User: The target is a DUF4296 domain-containing protein from Fusobacterium, possibly just one domain of it: MKKISLIFILIFSISFSYHECKGTLKEDMEYLTLNLEVAQFFKREGINDCNIKYLKKSMESYKISQDILDHIENWHKNQLLINESYSELSLIQDNINESIENIENILNRFKKIDI

The starting binder is an antibody Fv: VH: DVQLQESGPSLVKPSQTLSLTCSVTGDSITTLTWSWIRKFPGNRLEYMGYVRLKISSFYNPSLKSRISITRDTSKNQYYLDLNSVTTEDTATYYCANFFMSYWGQGTLVTVSA VL: DIVLTQSPATLSVTPGNSVSLSCRASQSVGGFLHWYQQKSHESPRLLIKFADALSSGIPSRFSGSGSGTDFTLSINSVETEDFGMYFCQQSYTALFTFGGGTKLEIK

What is the site like?

Advisor: It is helical, mixing hydrophobic residues such as Met29, Leu36, Phe41 and Ile92 with charged ones such as Glu37, Arg44 and Glu88. All structures and binding outcomes here are computed rather than measured. The starting antibody has no reliable predicted pose.

Binder residues carry HC or LC for heavy or light chain, numbered sequentially along each; unprefixed residues are the target's. Each mutant is compared with the parent, the best design so far.

User: What does HC Arg52Trp do in CDR-H2?

Advisor: Computed binding goes up sharply, and this mutant becomes the parent. A defined pose emerges, with HC Trp52 lying against target Leu36 and Ile92. A broad aromatic ring probably suits this hydrophobic patch better than a flexible, charged arginine.

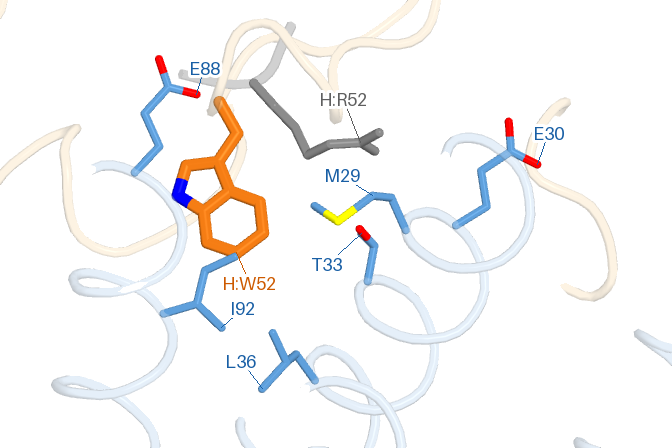
HC Arg52Trp near target Met29, Leu36 and Ile92, with the old side chain gray, the new one orange and target residues blue. The close-ups each come from a single predicted structure, whose polar contacts are dashed; the text goes by what most predictions agree on, which may be fewer bonds.

User: And HC Trp52Tyr/Leu53His/Ser101Glu?

Advisor: This is a poorer predicted binder. HC Tyr52 keeps Ile92 but trades Leu36 for Thr33, while HC His53 loses the leucine's contact with Ile92. In CDR-H3, HC Glu101 turns a hydrogen bond to Arg44 into a salt bridge but sits near the like-charged Glu45. The pose shifts, and either thinner hydrophobic packing or repulsion could be responsible.

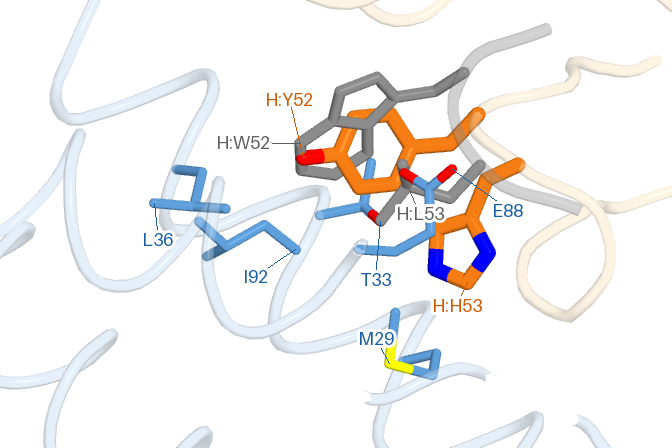
HC Trp52Tyr/Leu53His with target Thr33, Leu36, Glu88 and Ile92.

User: What about HC Ile55Val with LC Phe32Met/Ser56Thr?

Advisor: Computed binding goes down. HC Val55 keeps Met29, swapping Ser85 for Leu25 and Asn83, and LC Thr56 preserves the hydrogen bonds to Glu45 and Asn48. In CDR-L1, however, LC Phe32 rests on Phe8 and Val38, whereas methionine only grazes Leu34. Losing that ring is a plausible cause, though the pose also moves and no edit is isolated.

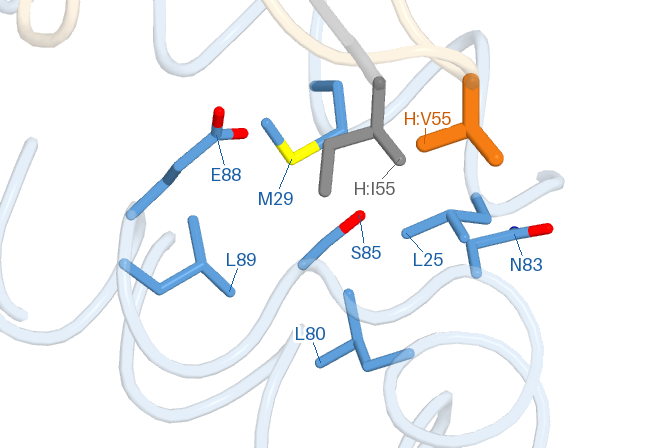
HC Ile55Val with target Leu25, Met29, Asn83 and Ser85.

User: How does HC Tyr50Thr fare?

Advisor: It lowers computed binding. HC Tyr50 only brushes Thr33, and threonine makes no lasting target contact. Elsewhere the light chain gains some packing, but HC Phe99 and HC Ser101 both let go of Arg44. The tyrosine may support the neighboring loops more than it grips the target.

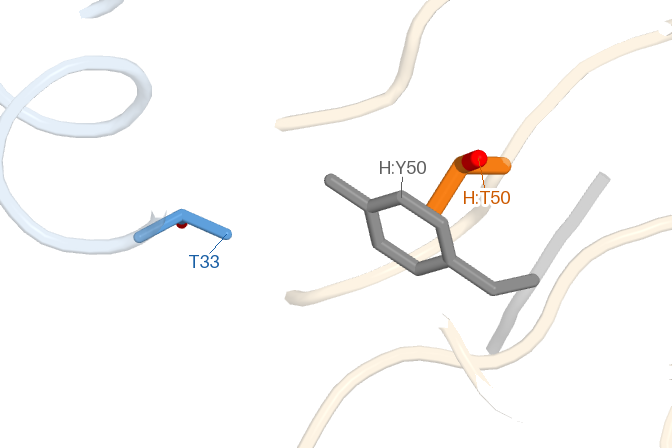
HC Tyr50Thr beside target Thr33.

User: What happens with HC Lys54Tyr/Ser56Met plus LC Tyr92Leu?

Advisor: The mutant is a poorer predicted binder. HC Tyr54 adds a backbone hydrogen bond to the existing Glu88 contact, and HC Met56 packs against Met29, which serine hardly reaches. LC Leu92 loses faint contacts with Ile4 and Leu34, and the shifted pose takes HC Phe99 from Arg44 to Val38. These mixed changes offer no clear explanation.

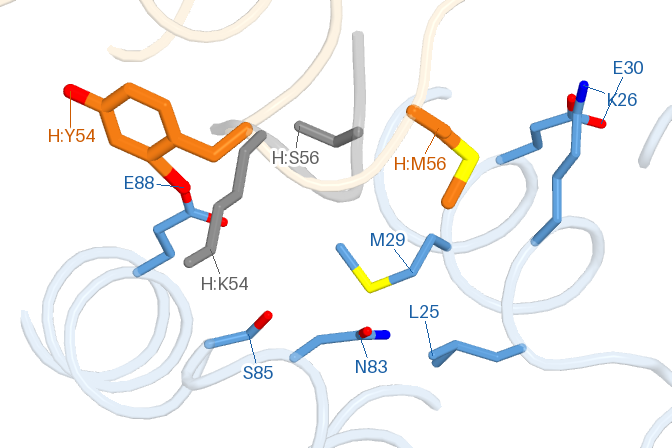
HC Lys54Tyr/Ser56Met with target Met29, Ser85 and Glu88.

User: And LC Ala94Gln, in CDR-L3?

Advisor: Computed binding falls. Glutamine keeps alanine's packing on Glu30 and adds a hydrogen bond, but the antibody repositions: HC Leu53 leaves Ile92, HC Ile55 leaves Ser85, and HC Phe99 moves from Arg44 to Leu34 and Val38. Accommodating the longer side chain may cost more than the bond returns.

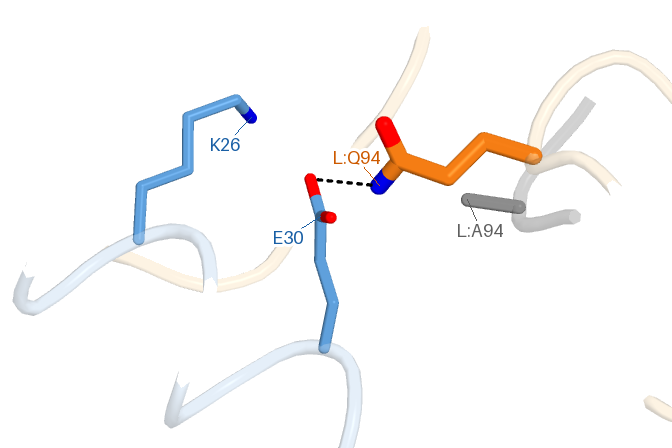
LC Ala94Gln near target Lys26 and Glu30.

User: What does HC Leu53Tyr/Ile55Lys with LC Ser56Arg give?

Advisor: A much poorer predicted binder, with no dependable pose. In the parent, HC Leu53 contacts Glu88 and Ile92, HC Ile55 contacts Met29 and Ser85, and LC Ser56 in CDR-L2 hydrogen-bonds to Glu45 and Asn48. Added bulk or charge could disrupt any of these fits.

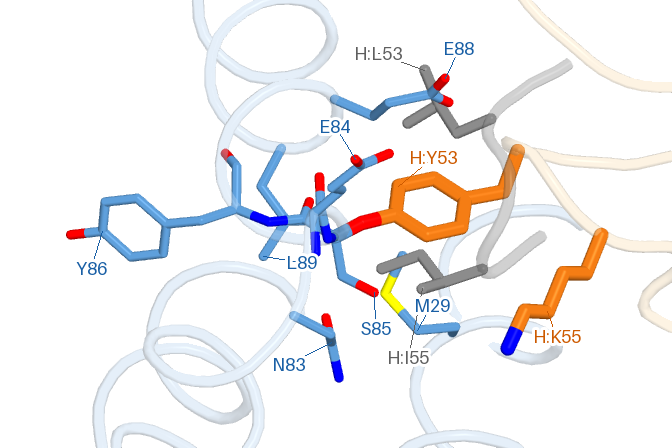
HC Leu53Tyr/Ile55Lys with target Met29, Ser85, Glu88 and Leu89.

User: How about HC Leu53Lys/Phe99Asp/Tyr102Glu?

Advisor: Computed binding drops steeply, and the pose becomes uncertain. The parent's HC Phe99 and HC Tyr102 both lie against Arg44, the tyrosine also hydrogen-bonding to it. Acids might seem natural partners for arginine, but they remove both rings, while lysine replaces the leucine on Ile92. Together, the edits probably sacrifice too much nonpolar surface.

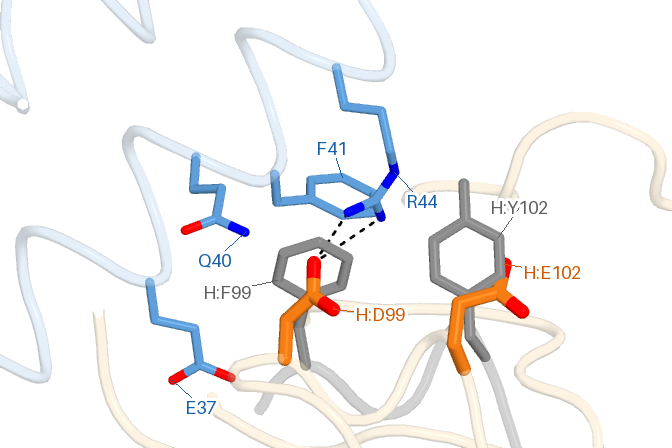
HC Phe99Asp/Tyr102Glu with target Glu37, Gln40, Phe41 and Arg44.

User: What does HC Ser101Pro do?

Advisor: It makes a better predicted binder, which becomes the parent. Proline gives up serine's hydrogen bond and scarcely meets Arg44, but the backbone of HC Met100 bonds to that arginine instead. As the pose shifts, HC Phe99 leaves Arg44 and gains Thr33 and Leu36, while HC Phe98 loses Thr33 and Glu37. Proline's constrained backbone may favor this arrangement of CDR-H3.

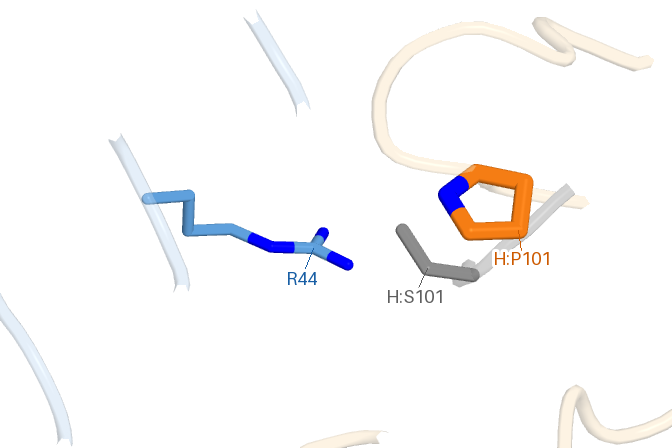
HC Ser101Pro beside target Arg44.

User: And HC Pro101Asp?

Advisor: Computed binding goes down, so proline stays. Aspartate forms a salt bridge with Arg44, but the HC Met100 backbone bond disappears. HC Phe99 also loses Thr33 and Leu36 as HC Phe98 regains Thr33 and Glu37. In this loop, the charge pair apparently does not repay the rearrangement.

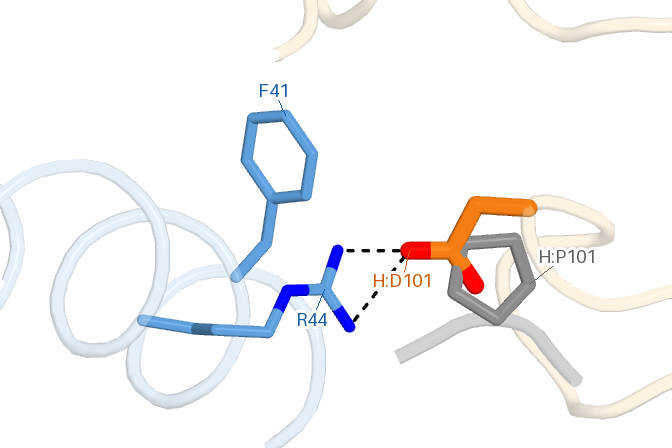
HC Pro101Asp with target Phe41 and Arg44.

User: What about HC Phe99Tyr with LC Phe50Arg/Ser91Leu?

Advisor: This mutant is a far poorer predicted binder and has no trustworthy pose. In the parent, HC Phe99 contacts Thr33, Leu36, Glu37 and Gln40; LC Phe50 covers Glu37, Val38, Phe41 and Phe42; and LC Ser91 hydrogen-bonds to Glu37. Arginine brings charge to a largely hydrophobic patch and leucine cannot make serine's bond, so both are suspects, though the tyrosine may contribute.

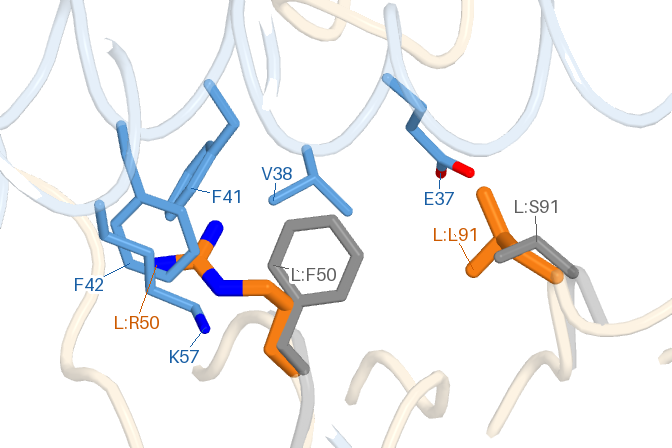
LC Phe50Arg/Ser91Leu laid onto the parent's pose, with target Glu37, Val38, Phe41 and Phe42.

User: How does HC Ser57Ile/Phe99Leu/Pro101Asp fare?

Advisor: Computed binding goes up, making this the new parent. HC Leu99 keeps Glu37 and Gln40 and reaches Phe41, while HC Phe98 takes over Thr33 and Leu36 and adds Glu37. HC Asp101 pairs with Arg44, and the HC Met100 bond is lost. Since aspartate alone is unfavorable, the gain seems to need one or both of the other edits. Leucine is the likelier contributor, as HC Ile57, like serine, only skims Lys26.

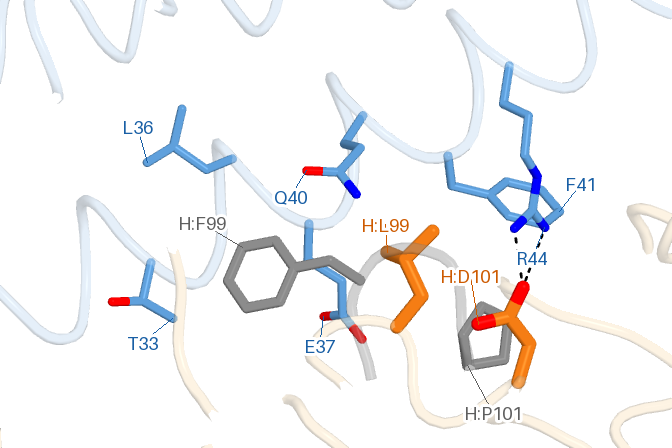
HC Phe99Leu/Pro101Asp with target Leu36, Glu37, Gln40, Phe41 and Arg44.

User: And LC Ala94Ser?

Advisor: Computed binding is about level, and the parent stays. Serine keeps the Glu30 packing and adds a hydrogen bond, as glutamine does, but without moving the pose. Its small size seems tolerated, while the bond may merely replace one to water.

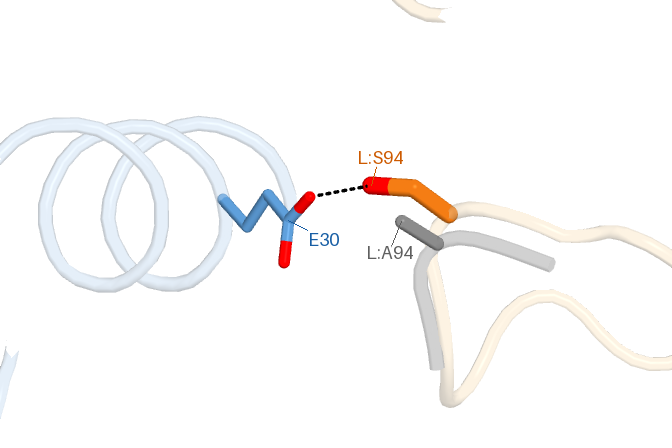
LC Ala94Ser beside target Glu30.

User: What does HC Lys54Ser change?

Advisor: Computed binding hardly moves, so lysine is retained. It now has only glancing contact with Asn83 and Glu88, whereas serine hydrogen-bonds to Glu88 through both backbone and side chain. Those bonds, perhaps exposed to solvent, bring no evident benefit.

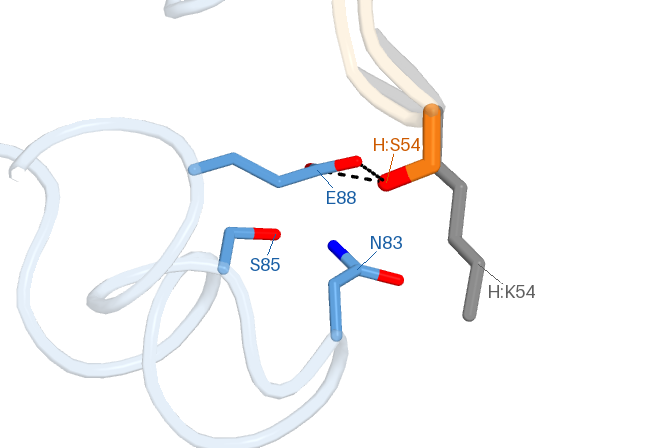
HC Lys54Ser with target Asn83, Ser85 and Glu88.

User: How about HC Thr31Asn, in CDR-H1?

Advisor: It is a comparable predicted binder and is not carried forward. Neither side chain holds a steady contact with the target, which probably explains why this polar swap matters so little.

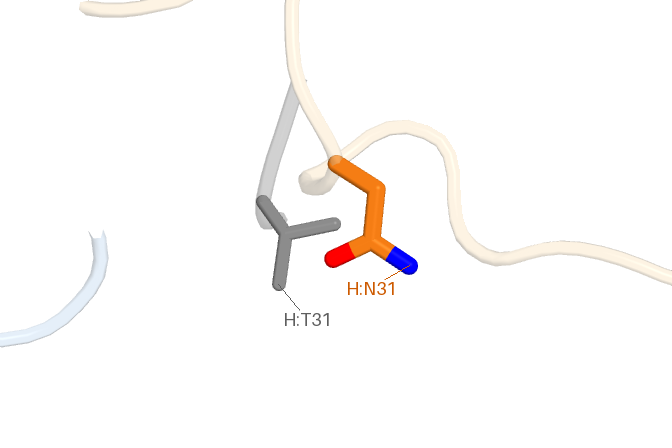
HC Thr31Asn, with no target residue close enough to draw.

User: And LC Asp52Asn?

Advisor: Computed binding stays much the same, as the parent keeps its place. Although this position is in CDR-L2, neither residue engages the target, so its charge appears unimportant.

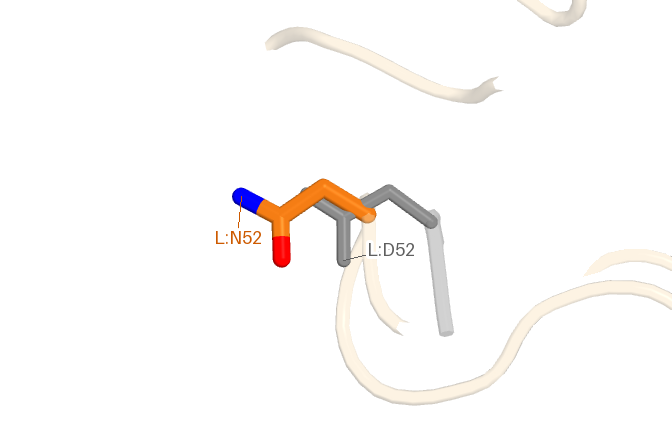
LC Asp52Asn, with no target residue near enough to show.

User: What happens with HC Asp101Asn?

Advisor: Computed binding is essentially unchanged, and aspartate remains. Asparagine loses the salt bridge and only brushes Arg44. That suggests the bridge contributes little, and points again to the accompanying edits as the source of this parent's advantage.

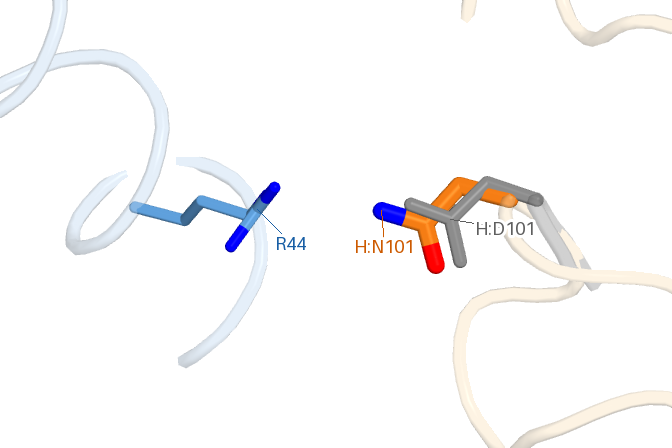
HC Asp101Asn beside target Arg44.

User: Which design comes out best overall?

Advisor: The one carrying HC Arg52Trp/Ser57Ile/Phe99Leu/Ser101Asp with the original light chain. It has a confidently modelled interface and is a far better predicted binder than the start.

Its sequence is: VH: DVQLQESGPSLVKPSQTLSLTCSVTGDSITTLTWSWIRKFPGNRLEYMGYVWLKISIFYNPSLKSRISITRDTSKNQYYLDLNSVTTEDTATYYCANFLMDYWGQGTLVTVSA VL: DIVLTQSPATLSVTPGNSVSLSCRASQSVGGFLHWYQQKSHESPRLLIKFADALSSGIPSRFSGSGSGTDFTLSINSVETEDFGMYFCQQSYTALFTFGGGTKLEIK

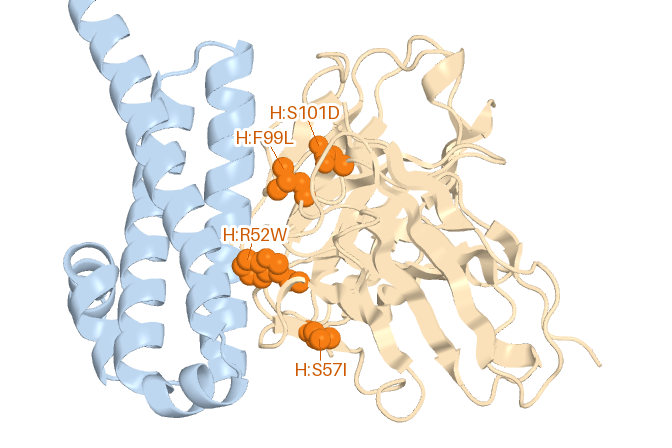
The whole final complex, with the target pale blue, the binder pale orange and side chains that differ from the start as orange spheres.

User: What does this target want from a binder?

Advisor: The predictions favor hydrophobic packing along its helices. The clearest case is a large aromatic at HC Trp52, which ends up on Met29 and Ile92. Beside it sit the aliphatic HC Leu53, on Glu88 and Ile92, and HC Ile55, on Leu25 and Met29. HC Phe98 and HC Leu99 cover the helix face from Thr33 to Phe41, while the rings of LC Phe32 and LC Phe50 cover Leu34, Val38, Phe41 and Phe42.

Polar partners complete the modelled interface: framework LC Lys49 and LC Ser91 meet Glu37, and LC Ser56 meets Glu45 and Asn48. Evidence for individual residues is softer here and for much of the packing, since many change only in combination and some never change.

The predictions also favor keeping HC Tyr50 and a small residue at LC 94, while the preferred residue at HC 101 seems to depend on its neighbors. They argue against putting charges in place of hydrophobic contacts, crowding small polar positions, or adding hydrogen bonds and salt bridges at the expense of the surrounding packing.